# A nanobody against a Clostridioides difficile helix-turn-helix protein

Target, a helix-turn-helix domain-containing protein from Clostridioides difficile: MATFGERFKFLRTEMNLTQDELVEKFNKVYLTSFNKSTISQYENNKRKPEINILENWADFFDVSIDYLLGRTLVRNHITTDEISKIIKSYESLPKEAQEHINSYIEFLVDRYKK

Starting nanobody, numbered sequentially along the chain: QVQLQESGGGLVQAGGSLRLSCAASGSDLSRYANGWYRQAPGKLRELVAAITKRARTNYADSVKGRFTISRDNAKNTVYLQMNSLKAEDTAVYYCNANDIGRPVDEEYWGQGTQVTVSS

A model of the two together, with the target as the first chain:
Amino acid sequence: MATFGERFKFLRTEMNLTQDELVEKFNKVYLTSFNKSTISQYENNKRKPEINILENWADFFDVSIDYLLGRTLVRNHITTDEISKIIKSYESLPKEAQEHINSYIEFLVDRYKK
Amino acid sequence: QVQLQESGGGLVQAGGSLRLSCAASGSDLSRYANGWYRQAPGKLRELVAAITKRARTNYADSVKGRFTISRDNAKNTVYLQMNSLKAEDTAVYYCNANDIGRPVDEEYWGQGTQVTVSS
């Protein structure tokens, strides 16, 4: 699994932002006054934000706190309600339709893999 | 694209209240970070309140405890409740939608609504 610093840097570079640009965008929305040095310390695992600031960074990057901390590869999870609706619809179909759906899901997963 | 239209501005006496509305069309506001900015004559535009995609709110120190930002996803509208208004709150207020958490940033602004606080 990635470290916090590795994941933080990955998310920043994915946005094509310098450390200065990133911190400027963050400060503007969350009304904080962090600087480039803070971002550098995060990315080098020299510093971790306090929990409330960590929550803001997860919100800013639109990822879970667990993803940001490097504990999972999954950015966000489908909600339980969404999963329940999908399962309910699938279960209401005849077996042959379910098998067709299963095959199509595997096709799409293969098609959209990196 | 997103179209934003502010309403609810006007003249109010100090100590009074106003509620600004920002109606959106073209896309769901919940996809964006939303903010209320203000600009007084001769001053730079400043953020006064923000609500993020996950509905976290942030306020400038000058308005904390007096202003409340909220979002109604069903009406696709962001609100700014302004209480205990002061003369220094006089400004044009702008609604903003910004997709700052994605590789392609998109930012949309309303036309602004004047708020004037008389003493």

All structures and binding changes below came from computer prediction, and none was measured at the bench.

## The CDR2 and CDR3 loops

The first mutant changed Arg56 to Trp in CDR2 and Gly101 to Glu in CDR3, and was predicted to bind more weakly than the template (the best design so far, here the starting nanobody). Neither molecule settled into a reliable pose, so no contact could explain the loss.

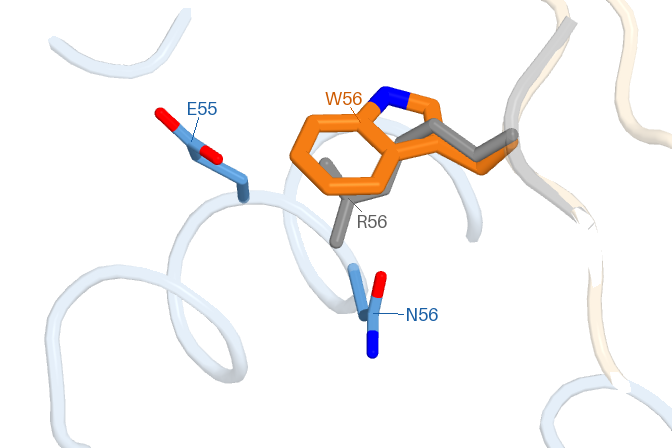
Arg56 to Trp near target Glu55 and Asn56, with the old binder overlaid on the new pose, the old side chain gray, the new one orange and the target blue. Only one of the repeated predictions is pictured each time, with dashes for its possible hydrogen bonds; the text counts only contacts that most of the models share.

Changing Tyr59 to Arg in CDR2 and Pro103 to Leu in CDR3 also weakened predicted binding. Removing a proline can loosen a loop, but with the pose still uncertain, the cause remained unknown.

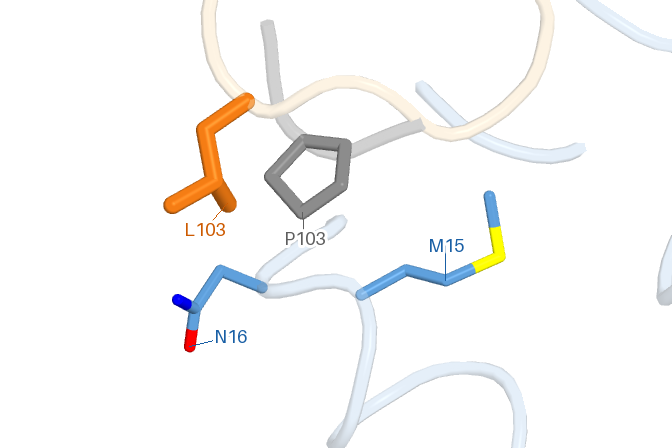
Pro103 to Leu near target Met15 and Asn16, with the old binder overlaid on the new pose.

A mutant combining Arg56 to Tyr with two CDR3 mutations, Arg102 to Lys and Asp105 to Tyr, was predicted to bind more weakly. It traded two charges for aromatic rings and gave no dependable pose to interpret.

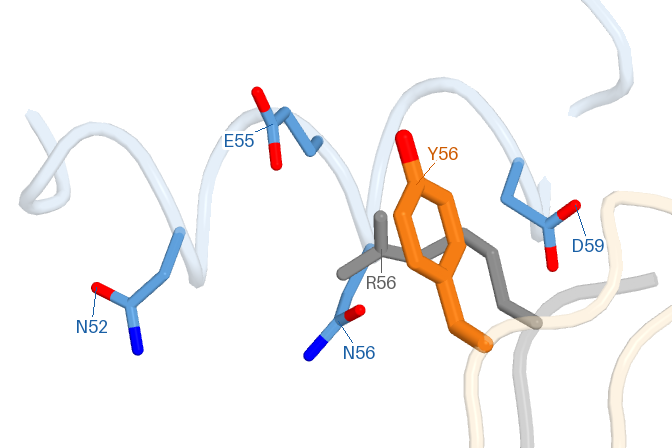
Arg56 to Tyr near target Asn52, Glu55, Asn56 and Asp59.

Lys53 to Arg with Tyr59 to Arg, both in CDR2, left predicted binding about the same. This time contacts could be read: Arg53 hydrogen-bonded to the backbone of target Asp59 and Phe60 and lay against target Asp62, an acidic setting suited to a positive charge. Arg59 only grazed target Leu31. Neither mutation was kept.

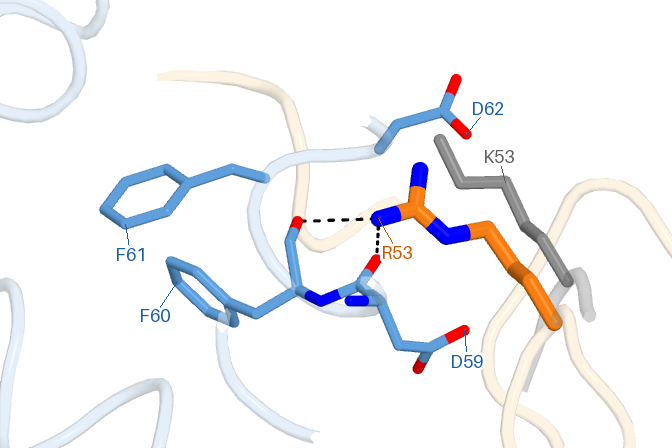
Lys53 to Arg near target Asp59, Phe60, Phe61 and Asp62.

Arg56 to Ile with Asn58 to Thr, again in CDR2, made no clear difference to predicted binding. Ile56 rested on target Asp59, and Thr58 on target Tyr30 and Leu31. Threonine's methyl group suits such hydrophobic neighbors, but a more definite pose brought no advantage.

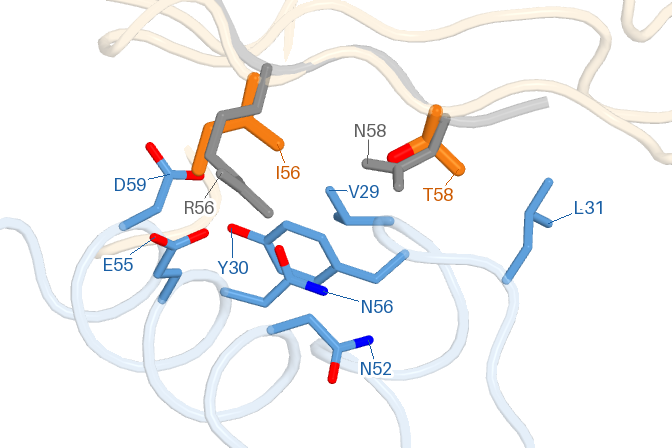
Arg56 to Ile and Asn58 to Thr near target Tyr30, Leu31 and Asp59.

With Tyr59 to Phe and Pro103 to Ala, predicted binding was essentially unchanged. Removing a hydroxyl and a proline ring left the placement of the nanobody unresolved.

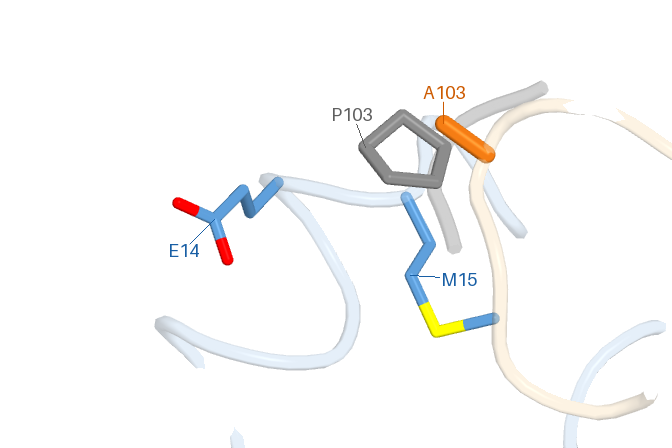
Pro103 to Ala near target Glu14 and Met15.

The pair Arg56 to Tyr and Asn58 to Ile was predicted to bind more weakly, again without a trustworthy pose. All three mutants with an aromatic residue at binder position 56 had lost ground, hinting that a large ring fitted poorly, though each carried other mutations. The starting nanobody remained the template.

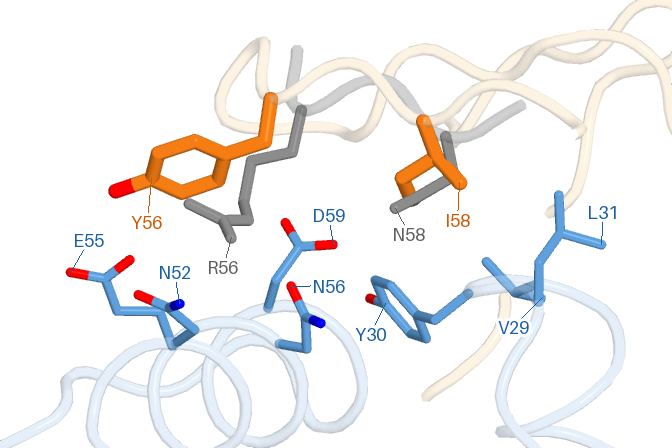
Arg56 to Tyr and Asn58 to Ile near target Tyr30, Leu31, Asn56 and Asp59.

## The target's Met15, Lys25 and Val29

Ala33 to Val in CDR1, together with Gly101 to Arg, was predicted to bind more tightly and became the template. A defined pose emerged, with Val33 against target Val29 and Arg101 against target Met15, both on helices. Valine offers more hydrophobic surface than alanine, and arginine's long stem can lie along a methionine. Either or both may have helped seat the nanobody.

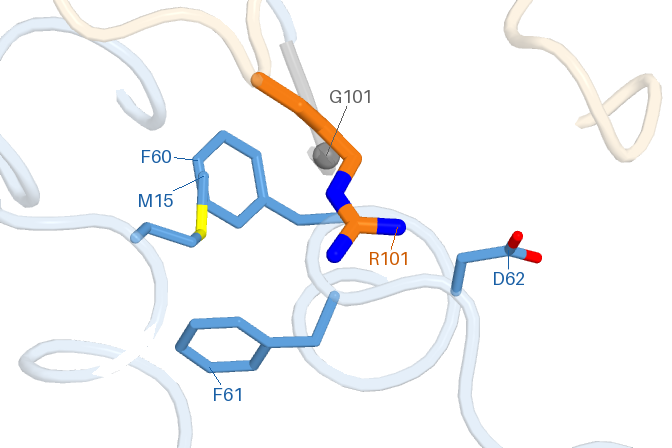
Gly101 to Arg near target Met15, Phe60, Phe61 and Asp62.

The next mutant changed Asn98 to Tyr and Arg101 to Gln, both in CDR3, and was predicted to bind more tightly still. Asn98 had only brushed target Lys28, whereas Tyr98 packed against target Lys28 and Val29 and hydrogen-bonded to target Lys25. Tyrosine suits this mixed surface because its ring covers nonpolar atoms while its hydroxyl can meet an amine. Gln101 exchanged arginine's contact with target Met15 for a hydrogen bond to the backbone of target Phe60. Both mutations were carried forward, their separate shares unknown.

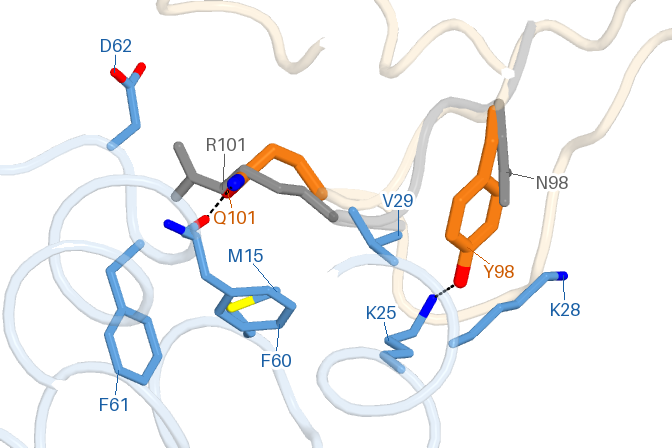
Arg101 to Gln and Asn98 to Tyr near target Met15, Lys25, Lys28, Val29 and Phe60.

## The target's Tyr30, Leu31 and Asp59

Three mutations together, Arg56 to Lys, Asn58 to Ile and Val104 to Gly, tightened predicted binding and gave a new template. In CDR2, Lys56 lost arginine's salt bridge to target Glu55 but retained the hydrogen bond to target Asn56 and the packing against target Asp59. Asn58 had touched target Tyr30 and hydrogen-bonded to the backbone of target Val29. Ile58 gave up that bond and covered both Tyr30 and Leu31, a good hydrophobic match. Its earlier appearance in a weaker mutant suggested that context mattered.

In CDR3, Val104 had scarcely reached target Lys25, while Gly104 hydrogen-bonded to it through the backbone, perhaps thanks to glycine's flexibility. Elsewhere, Gln101 gained packing with target Met15, and Arg54 lost its contacts with target Val63.

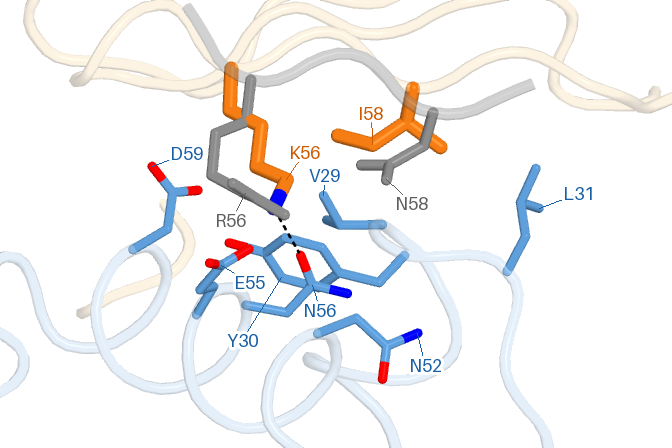
Arg56 to Lys and Asn58 to Ile near target Tyr30, Leu31, Glu55, Asn56 and Asp59.

## CDR3 beside the target's Lys28 and Phe60

Predicted binding held about level with Ile100 to Thr, Arg102 to Gly and Glu107 to Gln, all in CDR3. The smaller Thr100 kept isoleucine's contact with target Phe60 but not with Val29. Gly102 preserved the bond to target Lys25, which used the binder's backbone. Neutral Gln107 lost the salt bridge to target Lys28, but the binder's Asp105 formed one instead, possibly compensating. Tyr98 lost its hydrogen bond, and Gln101 its contacts with target Met15 and Phe60. The template was retained.

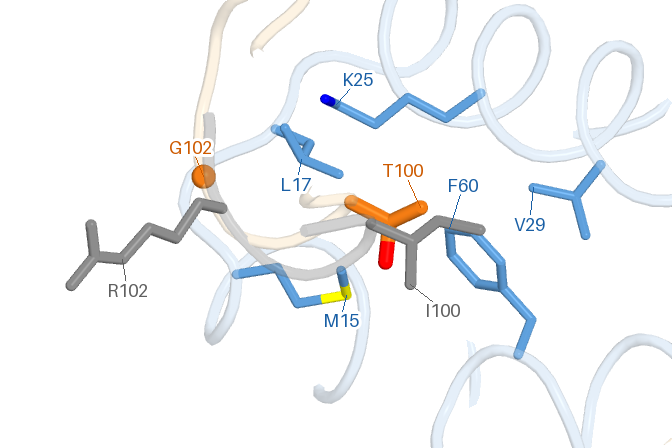
Ile100 to Thr and Arg102 to Gly near target Lys25, Val29 and Phe60.

Ile100 to Thr and Glu107 to Gln alone likewise produced no clear change in predicted binding and were not adopted. Thr100 again touched only target Phe60, Asp105 took over target Lys28, and Tyr98 lost its bond to target Lys25. Gln101 kept its contacts, suggesting that Arg102 helped hold that part of the loop.

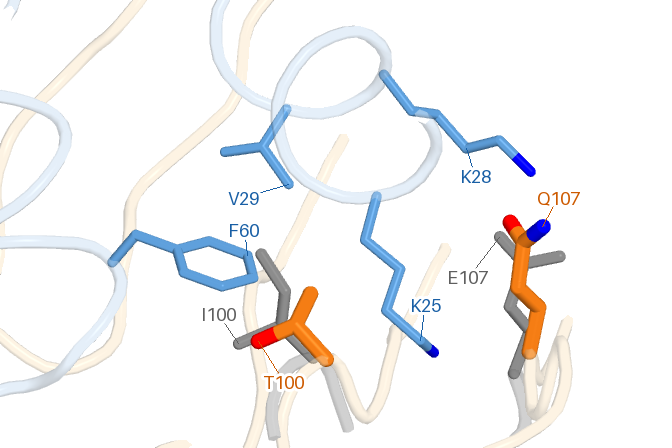
Ile100 to Thr and Glu107 to Gln near target Lys25, Lys28, Val29 and Phe60.

## Contacts across the three loops

The mutant with Lys56 to Thr, Ile58 to Phe and Gly104 to Gln was predicted to bind far more weakly. No reliable pose survived. The mutations altered the residues facing target Asn56 and Asp59, Tyr30 and Leu31, and Lys25 all at once. Threonine may have been too short, phenylalanine too bulky or glutamine too restrictive for the loop, but these possibilities could not be separated.

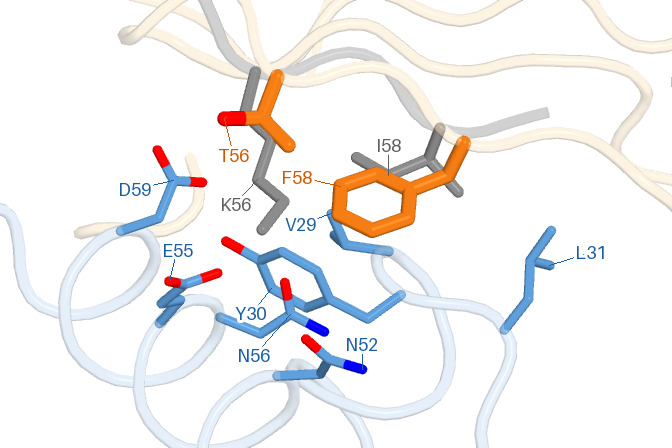
Ile58 to Phe and Lys56 to Thr near target Tyr30, Leu31, Asn56 and Asp59.

Arg31 to Ile in CDR1, with Ile100 to Thr and Arg102 to Gly, was predicted to bind about as well as the template. Binder position 31 made no lasting target contact with either side chain. Thr100 lost target Val29, Gly102 kept target Lys25, and the hydrogen bonds from Tyr98 and Gln101 disappeared, along with Gln101's packing against target Met15.

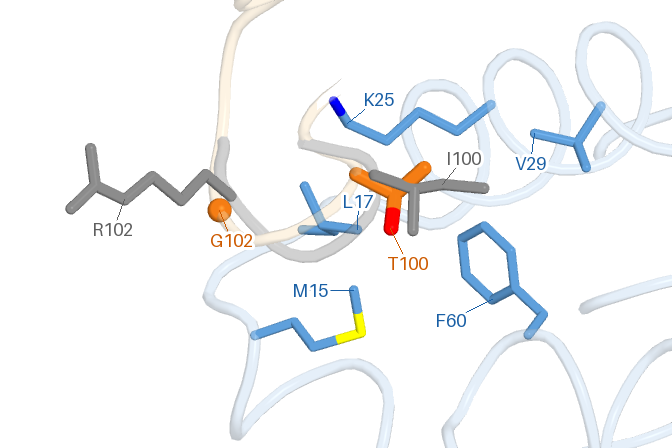
Ile100 to Thr and Arg102 to Gly near target Met15, Leu17, Lys25, Val29 and Phe60.

Ile100 to Thr and Arg102 to Gly by themselves also left predicted binding much as it was. The contacts shifted just as in the previous mutant, so binder position 31 appeared to matter little. Why the lost contacts cost so little was unclear. Neither mutant replaced the template.

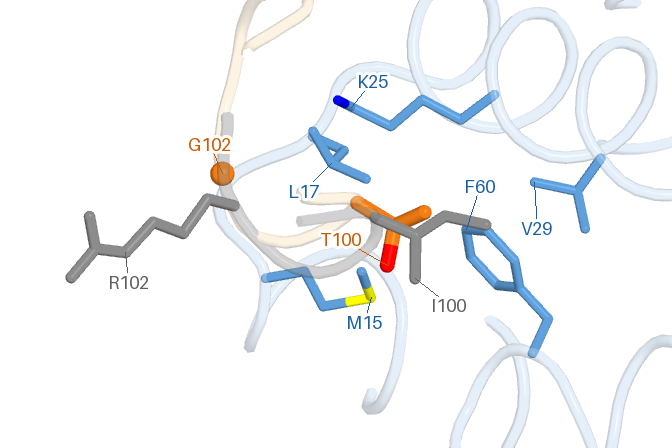
Ile100 to Thr and Arg102 to Gly beside target Lys25, Val29 and Phe60.

## The target's Asp62 and its neighbors

Arg54 to Tyr in CDR2, paired with Arg102 to Gly, gave far weaker predicted binding. Arg54 had packed against target Asp59 and Asp62, forming a salt bridge with Asp62 and a hydrogen bond with target Asn76. Tyr54 touched and hydrogen-bonded to Asp62 alone, with no charge to offer. Gly102 lost its hold on target Lys25, while Lys56 and Gln101 lost their packing against target Asp59 and Met15, respectively. Because Gly102 had been tolerated in other mutants, losing Arg54 was the likelier cause.

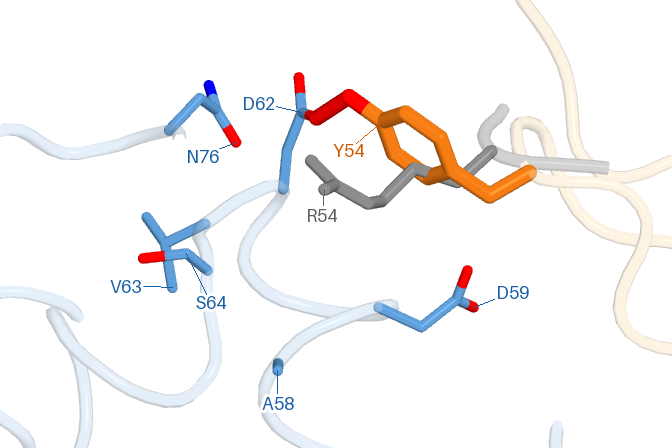
Arg54 to Tyr near target Asp59, Asp62 and Asn76.

Predicted binding was weaker with Arg54 to Ala and Gly104 to Val. Ala54 merely skimmed target Asp59, with none of arginine's polar bonds, and Val104 lacked glycine's backbone bond to target Lys25. Ile100 also lost target Val29, and Gln101 its bond to target Phe60. The result fitted a need for a long, positive side chain at binder position 54, although Val104 may have contributed.

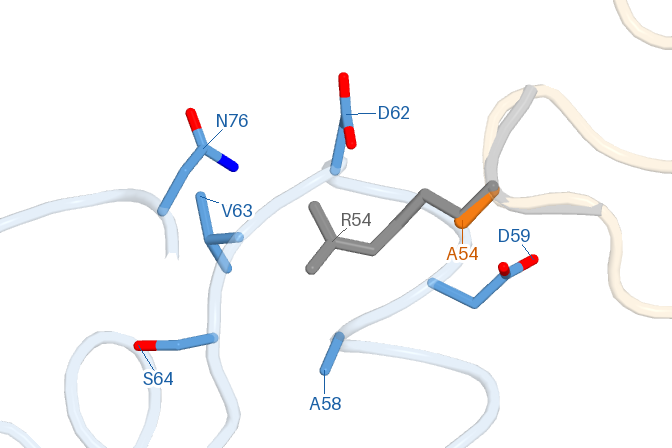
Arg54 to Ala near target Asp59, Asp62 and Asn76.

Gln101 to Lys with Glu107 to Tyr was predicted to bind more weakly. Gln101 had lain against target Met15 and hydrogen-bonded to the backbone of target Phe60 and Phe61, whereas Lys101 made only glancing contact with Met15. Tyr107 lost the salt bridge to target Lys28, which Asp105 again picked up. Tyr98 slipped off target Lys28, and Ile100 off target Val29. Earlier mutants had tolerated losing either Glu107's charge or Gln101's bond to Phe60, so the wider loss of packing may have mattered more.

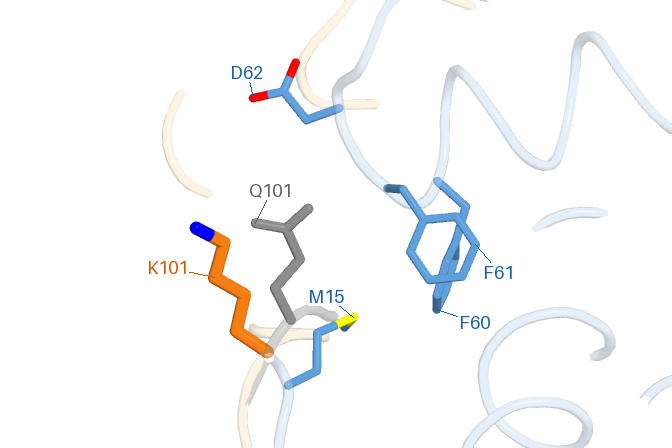
Gln101 to Lys near target Met15, Phe60, Phe61 and Asp62.

## The whole interface

The best design was the template carrying Ala33 to Val, Arg56 to Lys, Asn58 to Ile, Asn98 to Tyr, Gly101 to Gln and Val104 to Gly. It was predicted to bind far more tightly than the starting nanobody, with moderate confidence in the modelled interface.

Final sequence: QVQLQESGGGLVQAGGSLRLSCAASGSDLSRYVNGWYRQAPGKLRELVAAITKRAKTIYADSVKGRFTISRDNAKNTVYLQMNSLKAEDTAVYYCNAYDIQRPGDEEYWGQGTQVTVSS

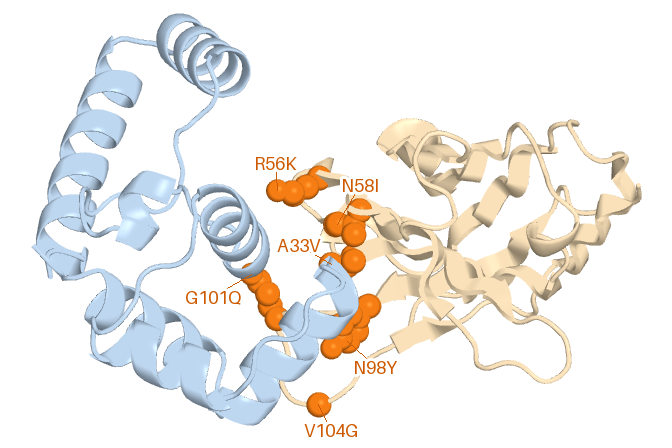
The final complex, with the target pale blue, the binder pale orange and the side chains that differ from the start as orange spheres.

The predictions favored a binder that met the target's acidic patch with positive charge and its hydrophobic patch with moderately sized nonpolar groups. In CDR2, Lys53 and Arg54 paired with target Asp62, Thr52 hydrogen-bonded to target Asp59, and Lys56 reached target Asn56. Val33, Ile58 and framework Leu47 covered target Val29, Tyr30 and Leu31.

In CDR3, the favored features were a ring with a polar tip at position 98 for target Lys25, Lys28 and Val29, an amide at 101 for the target backbone at Phe60 and Phe61, and glycine at 104 beside target Lys25. Pro103 rested on target Asn16 and Leu17. Binder positions 31, 100, 102 and 107 tolerated some substitutions.

The predictions argued most clearly against removing Arg54. They also disfavored aromatic residues at binder position 56 and, more tentatively, Phe58, Lys101 and a side chain at 104, all of which were tested only alongside other mutations.